The target is the DUF1902 domain-containing protein from Nitrobacteraceae; the sequence shown may be one domain of it: MSPLVIRVDYDEEAGVWVAQSDQIPLVTEADTFEILYRKMPDLIQDVLADNGDPRAGADVPFELITQSNAKPRFRVA
The starting binder is a nanobody, numbered sequentially along the chain shown: QVQLVETGGGLVQAGGSLRLSCAASGNISSISEMGWFRQAPGKQRELVAAILGSGKLVYADSVKGRFTISRDNTKGSVYLQMNSLKPEDTAVYYCAAYTDDGDISVKSYWGRGTQVTVSS
Nothing here was tested at the bench: the structures are computed, and every effect on binding is a model's prediction.

## Trial 1: Y98M

Y98 sits in the binder's CDR3, where its ring lies against T28 and L43 of the target. Is Y98M harmful or helpful to the complex with the target?

Helpful, the model predicts, and by a plain margin. M98 keeps its contact with the target's L43 but gives up T28, while the binder's own V106 now reaches L43 as well. A likely reason is that methionine, flexible and greasy, suits a leucine neighbor at least as well as a tyrosine ring does. The mutant becomes the reference.

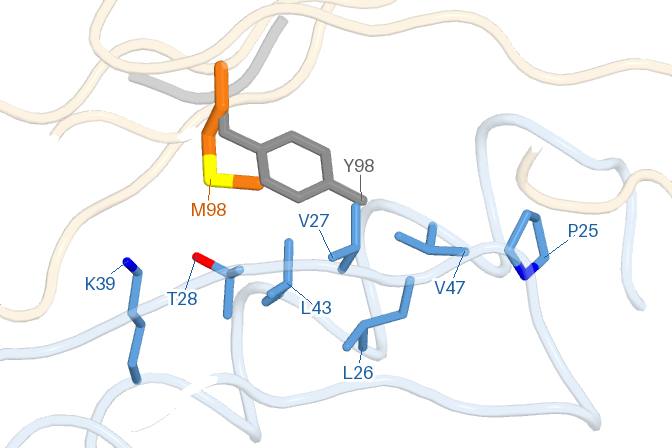
Y98M in close-up, with the old side chain gray, the new one orange and target residues, among them T28, K39 and L43, in blue. Only one of the repeated predictions is pictured each time, with dashes for its possible hydrogen bonds; the text follows the consensus of the predictions, so the two can differ.

## Trial 2: S54Y

Now look at CDR2. The binder's S54 touches V16 of the target and hydrogen-bonds to E29, through its backbone and also through a further hydrogen bond. Suppose S54Y were introduced into the binder. What would happen to its binding?

It would probably weaken, and the predicted loss is large. The model gives no placement of Y54 that can be trusted, so there are no new contacts to read. Perhaps the small serine occupies a spot with little room for a bulky aromatic ring, even one that carries a hydroxyl. The reference stays as it was, with S54 in place.

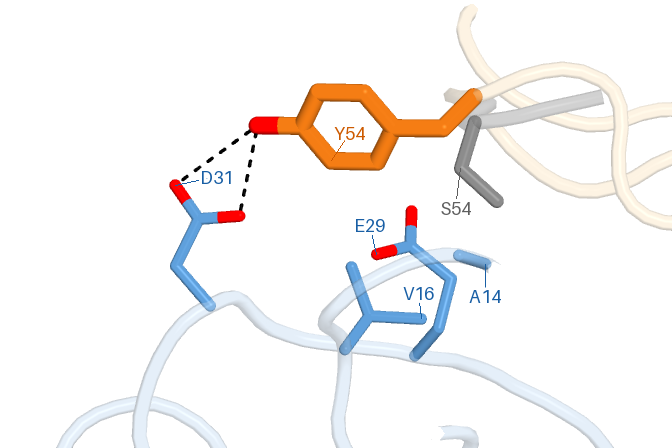
S54Y in close-up, with target residues A14, V16, E29 and D31.

## Trial 3: G53R

One position earlier in CDR2 is G53, whose backbone hydrogen-bonds to the target's E29. Arginine brings a long, positively charged side chain toward that acid. Does the G53R variant bind the target more tightly than the reference does?

No, just as tightly, according to the prediction. R53 lies against E29, but the backbone hydrogen bond is no longer seen, and the neighboring S54 loses its contact with V16. One reading is that the attraction between opposite charges roughly pays for what is lost. The reference keeps G53.

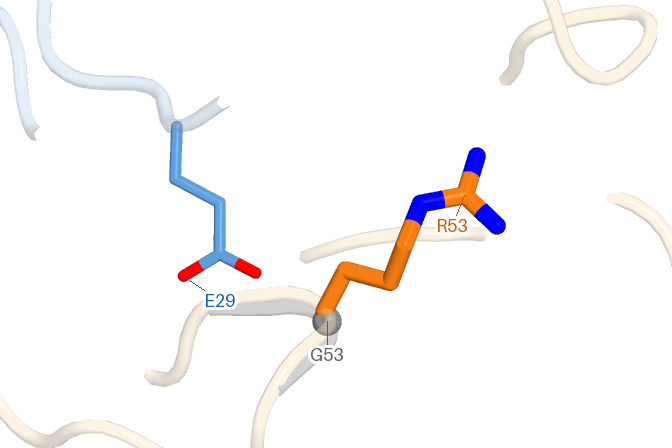
G53R in close-up, beside E29 of the target.

## Trial 4: S54N with I104G

Here two mutations arrive together. S54 makes the contacts with V16 and E29 already described, and I104, in CDR3, rests against the target's R38. Is the pair S54N and I104G harmful or helpful to the complex?

Harmful, and strongly so in the model's estimate. Neither N54 nor G104 is placed reliably, so the new contacts cannot be described. Asparagine is polar like serine but larger, and glycine has none of isoleucine's greasy bulk; either change could plausibly cost binding. The double mutant cannot say which matters more. The reference is unchanged.

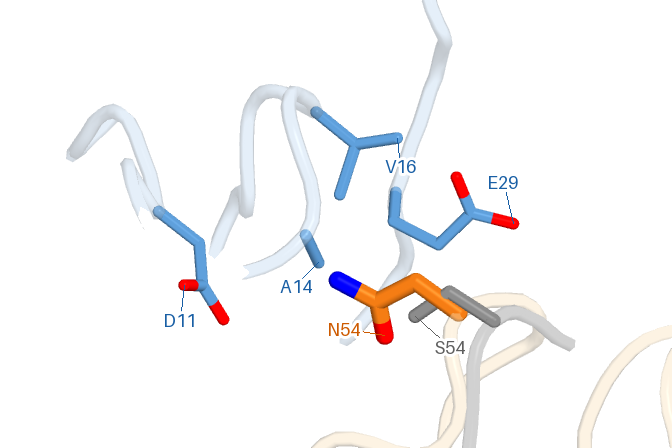
S54N in close-up, with target residues D11, A14, V16 and E29.

## Trial 5: V58S

V58, also in CDR2, sits against V27 of the target, one valine facing another. Suppose V58S were introduced into the binder. What would happen to its binding?

It would likely weaken a great deal, by the model's reckoning. The pose around S58 is too uncertain to interpret. Still, the chemistry offers a modest inference: serine is smaller and more polar than valine, so it makes a poorer partner for a greasy neighbor. V58 remains in the reference.

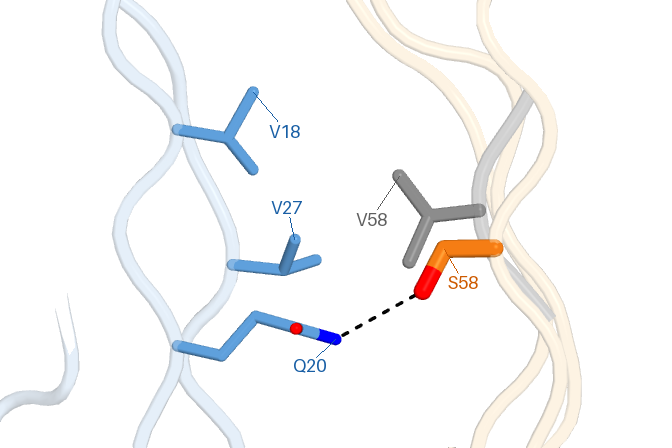
V58S in close-up, with target residues V18, Q20 and V27.

## Trial 6: S54G

Return to S54, with its contact to V16 and its hydrogen bonds to E29. A tyrosine here adds bulk; a glycine removes the side chain altogether. Does the S54G variant bind the target more tightly than the reference does?

No, far less tightly, if the prediction holds. Once more the model offers no dependable picture of the new residue. The likely loss is serine's small polar side chain, which glycine cannot replace. Taken with S54Y, this suggests that the position wants something both small and polar. The reference keeps its serine.

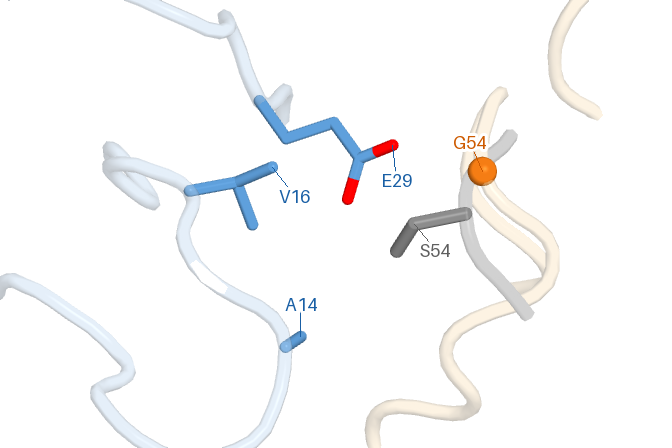
S54G in close-up, with target residues A14, V16 and E29.

## Trial 7: D103E with S108D

Two mutations again, both in CDR3. D103 comes only loosely near I35 and K39 of the target. S108 is busier: its backbone hydrogen-bonds to D46, and it has further hydrogen bonds to D46 and D50. What should we expect of D103E and S108D together, harm or help?

Harm, the model predicts, of a plain rather than drastic size. E103 stays about as loosely placed as the aspartate was. D108, however, now lies against D46 with its negative charge close to both D46 and D50. Repulsion between like charges is the natural suspect, though the pair does not isolate it. Neither mutation is carried forward.

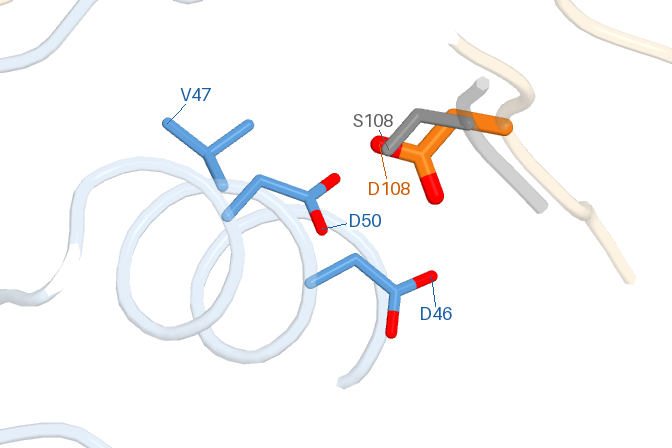
S108D in close-up, with target residues D46, V47 and D50.

## Trial 8: D101S with D103E

D103E returns with a different companion. D101, in CDR3, has no steady contact with the target, and D103 has only its loose approach to I35 and K39. Suppose D101S and D103E were introduced together. What would happen to binding?

It would likely improve, by a plain predicted step. S101 still has no lasting contact, but E103 now settles against the target's I35, and the binder's I104 adds K39 to its contacts. Glutamate's longer side chain may help it reach I35. Whether D101S contributes is unknown, since the two are never separated. Both mutations enter the reference.

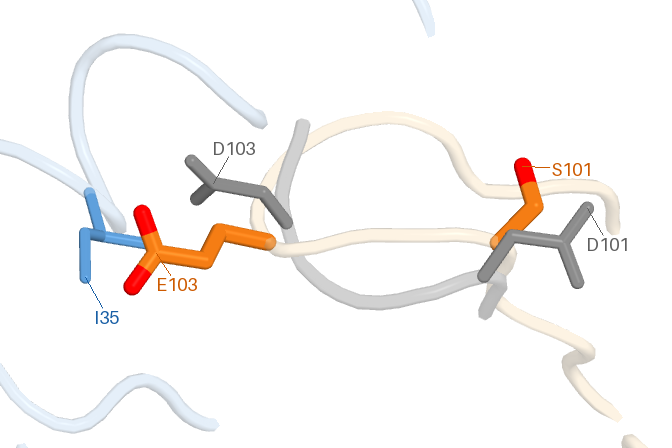
D101S and D103E in close-up, with I35 of the target.

## Trial 9: G102L

Between those two positions lies G102, a CDR3 glycine with no steady target contact of its own. Does the G102L variant bind the target more tightly than the reference does?

No, less tightly, on the model's account. L102 finds no steady contact either, and I104 loses its hold on K39. Perhaps a bulky side chain in place of glycine disturbs the loop, so that the cost appears at a neighbor. G102 stays in the reference.

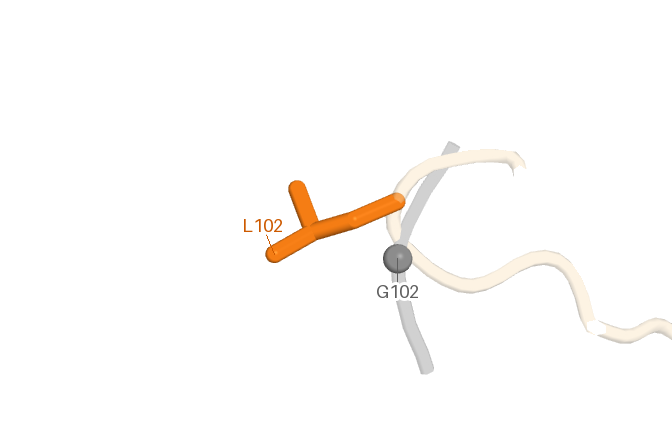
G102L in close-up, where no target residue is close enough to be drawn.

## Trial 10: V106L

V106, further along CDR3, rests against L43 of the target. Leucine is just as greasy and slightly larger. Is V106L harmful or helpful to the complex?

Harmful, and by a wide margin in the prediction. That may surprise you, because L106 keeps L43 and even adds K39. Yet I104 loses its contact with K39. A plausible inference is that the extra bulk displaces a neighbor, although so small a change in contacts hardly accounts for so large a penalty. The reference retains V106.

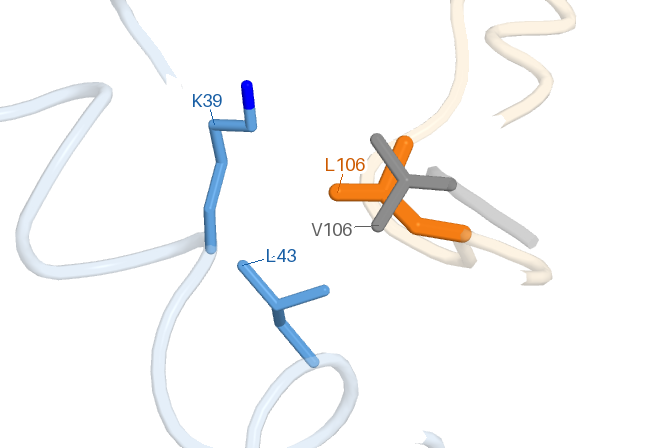
V106L in close-up, with target residues K39 and L43.

## Trial 11: I104S

I104 has come up several times as a neighbor. In the reference it lies against R38 and K39 of the target. Suppose I104S were introduced into the binder. What would happen to its binding?

It would probably weaken, to a plain degree. S104 leaves both basic residues and comes only loosely near D42, while M98 picks up a contact with T28 that does not seem to compensate. The likely reason is size: serine is too short to replace isoleucine's broad contact. The isoleucine stays in the reference.

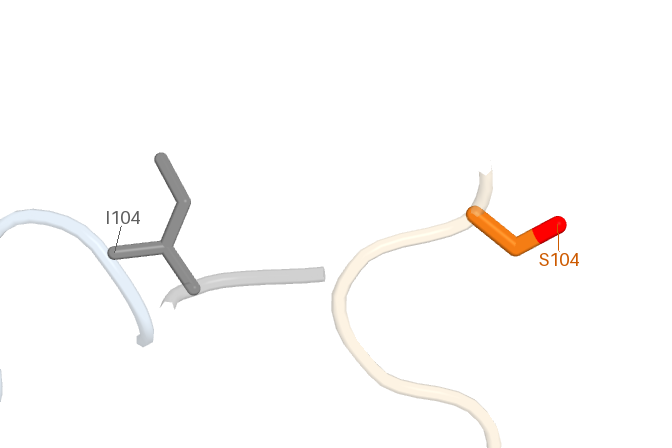
I104S in close-up, with the old binder laid onto the new pose and no target residue close enough to be drawn.

## Trial 12: K56P with V106L

In CDR2, K56 touches the target's D11 and forms a salt bridge with it. V106, as before, rests against L43. Does the variant with both K56P and V106L bind more tightly than the reference does?

No, less tightly, the model expects. P56 touches D11, A14 and V18, and L106 reaches K39 and L43, so several contacts are gained, including one from L52 to V27. But proline cannot form the salt bridge, and other links vanish too: G53's backbone bond to E29, I104's contact with K39 and a salt bridge from K107 to D46. V106L is also predicted to hurt alone, so K56P cannot be judged from this pair. The reference holds.

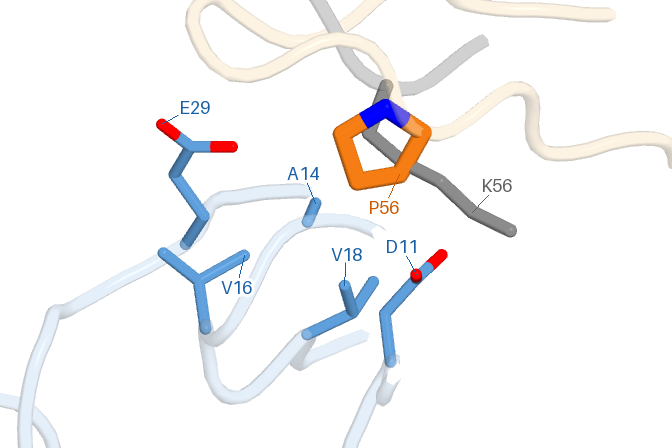
K56P in close-up, with target residues D11, A14, V16, V18 and E29.

## Trial 13: G53A with G102L

Two glycines change here. G53 contributes its backbone hydrogen bond to E29, while G102 has no steady contact with the target. Is the combination of G53A and G102L harmful or helpful?

Harmful, with a large predicted loss. Neither A53 nor L102 is modelled with enough confidence to discuss its contacts. G102L already looks unfavorable alone, so bulk at 102 may well be part of the problem, but this pair does not divide the blame. Both glycines remain in the reference.

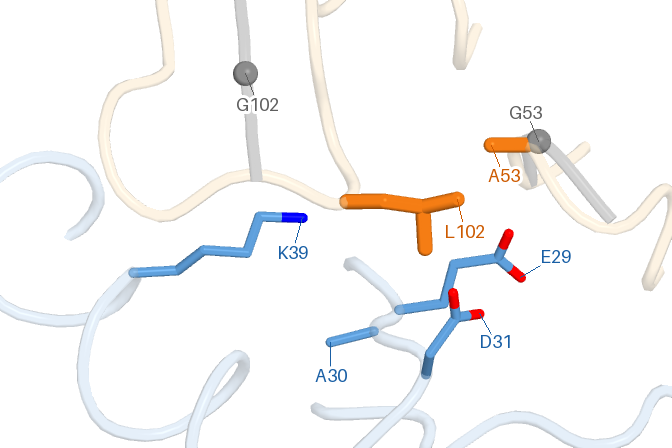
G53A and G102L in close-up, the variant laid onto the earlier design's pose, with target residues E29, A30, D31 and K39.

## Trial 14: S108P

S108 hydrogen-bonds to D46 through its backbone, and has further hydrogen bonds to D46 and D50. Proline has no polar side chain with which to replace them. Suppose S108P were introduced. What would happen to binding?

It would likely improve, and plainly. P108 gives up the hydrogen bonds and lies against L43 and D46 instead. The probable gain is greasy contact with L43, made without bringing a new charge near the target's acids. The mutant becomes the reference.

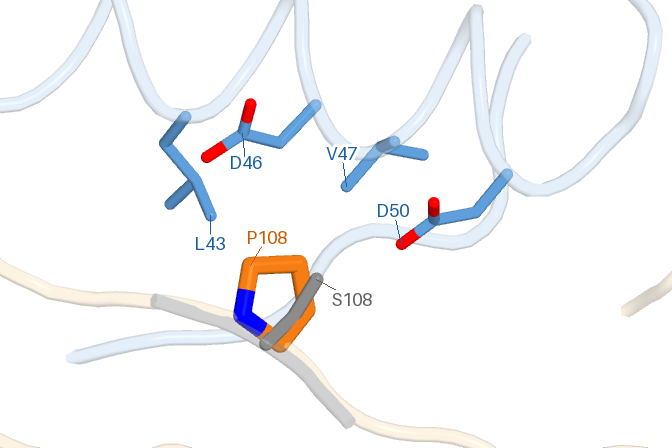
S108P in close-up, with target residues L43, D46, V47 and D50.

## Trial 15: V106L

The surroundings have changed, so an earlier question can be put afresh. In the present reference, V106 rests against both K39 and L43. Does the V106L variant now bind the target more tightly than the reference does?

No, far less tightly, the model predicts. L106 keeps K39 but loses L43. As before, the larger side chain seems not to suit this spot, and here the valine's contact with L43 is what disappears. V106 stays.

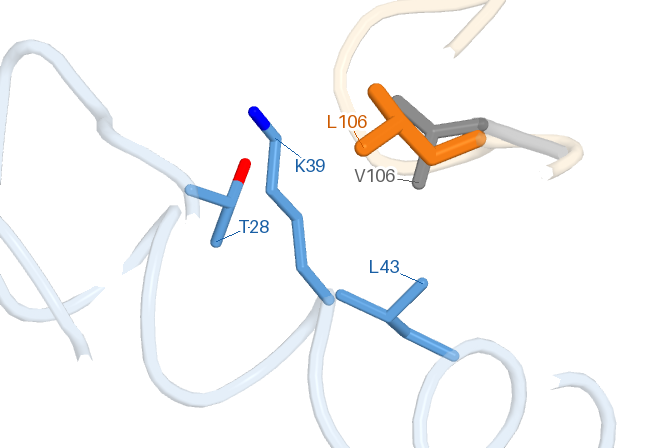
V106L in close-up on the newer reference, with target residues T28, K39 and L43.

## Trial 16: G102L

G102 gets the same second hearing. It still has no steady target contact in the reference. Is G102L harmful or helpful to the complex in this setting?

Harmful, with a large expected loss. L102 gains no steady contact, and no other change at the interface explains the size of the effect. The cautious inference is again that this part of the loop prefers glycine's small size. The reference is unaltered.

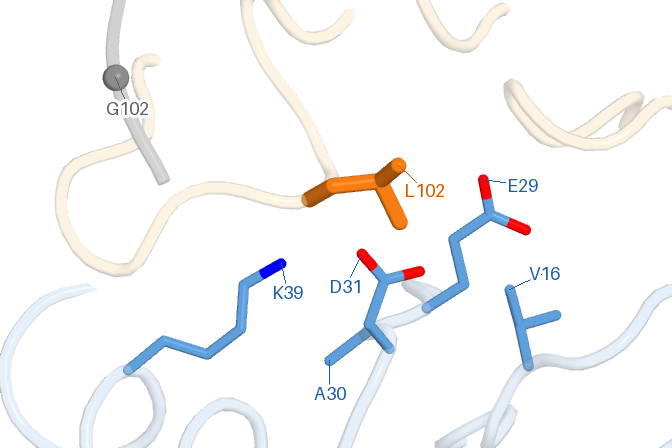
G102L in close-up, with the old binder laid onto the new pose and target residues V16, E29, A30, D31 and K39.

## Trial 17: G53A

Now G53A stands alone, without G102L. The glycine's backbone hydrogen-bonds to the target's E29. Suppose the mutation were introduced into the binder. What would happen to its binding?

Probably little change at all. A53 sits only loosely beside E29, and the backbone hydrogen bond is no longer seen. Its loss seems to cost little in the model, though the contacts do not show why. The reference keeps the glycine.

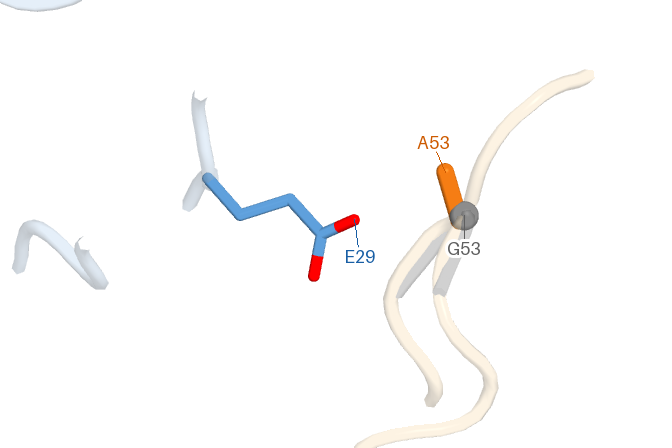
G53A in close-up, beside E29 of the target.

## Trial 18: G53H

The same glycine, with the same backbone bond to E29, can also be exchanged for a much larger aromatic residue. Does the G53H variant bind the target more tightly than the reference does?

No, just as tightly, by prediction. H53 has only a slight contact with E29, and again the backbone bond is absent. Position 53 appears to tolerate side chains of quite different sizes, perhaps because none becomes closely involved with the target. The reference stands.

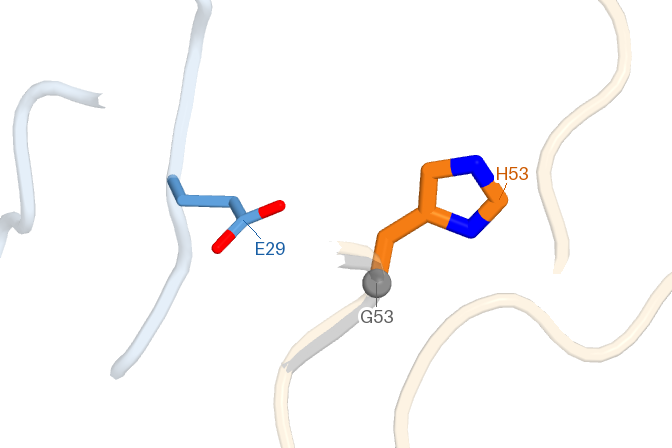
G53H in close-up, beside E29 of the target.

The overall best is therefore the reference carrying Y98M, D101S, D103E and S108P, predicted to bind far more tightly than the starting nanobody: QVQLVETGGGLVQAGGSLRLSCAASGNISSISEMGWFRQAPGKQRELVAAILGSGKLVYADSVKGRFTISRDNTKGSVYLQMNSLKPEDTAVYYCAAMTDSGEISVKPYWGRGTQVTVSS

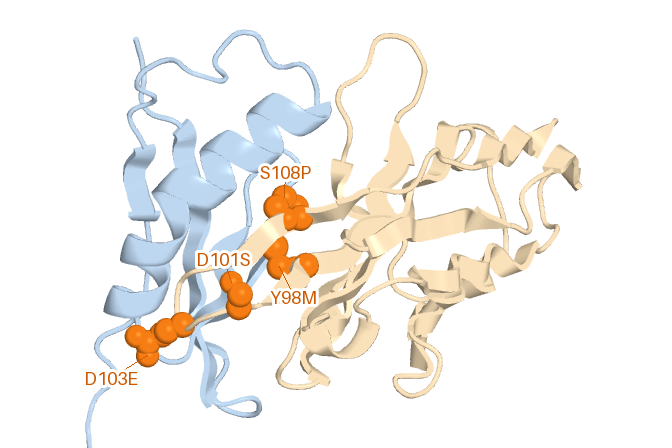
The whole final complex, with the target pale blue, the binder pale orange and the side chains that differ from the start shown as orange spheres.

## What this target wants from a binder

The predictions favor a greasy CDR3 surface around the target's L43. Methionine at 98, valine at 106 and proline at 108 all touch it in the final model. Valine's size seems to matter, since leucine at 106 is unfavorable in every trial. Nearby, isoleucine at 104 covers I35, R38 and K39, and serine is a poor substitute. Glutamate at 103 reaches I35, though its benefit is known only alongside D101S.

In CDR2, the model favors serine at 54, small and polar, beside V16 and E29; tyrosine and glycine are both predicted to cost a great deal, as is asparagine when paired with I104G. Valine at 58 should stay greasy to meet V27. Lysine at 56 pairs sensibly with D11, but its importance remains unproven because it changes only together with V106L.

What should be avoided? Bulk at 102 is one thing, for leucine there is unfavorable each time, even though the glycine itself makes no steady contact. Added negative charge at 108, close to D46 and D50, is another likely hazard, with the reservation that S108D is seen only with D103E. Position 53, by contrast, offers freedom: arginine, alanine and histidine all leave predicted binding about where it was.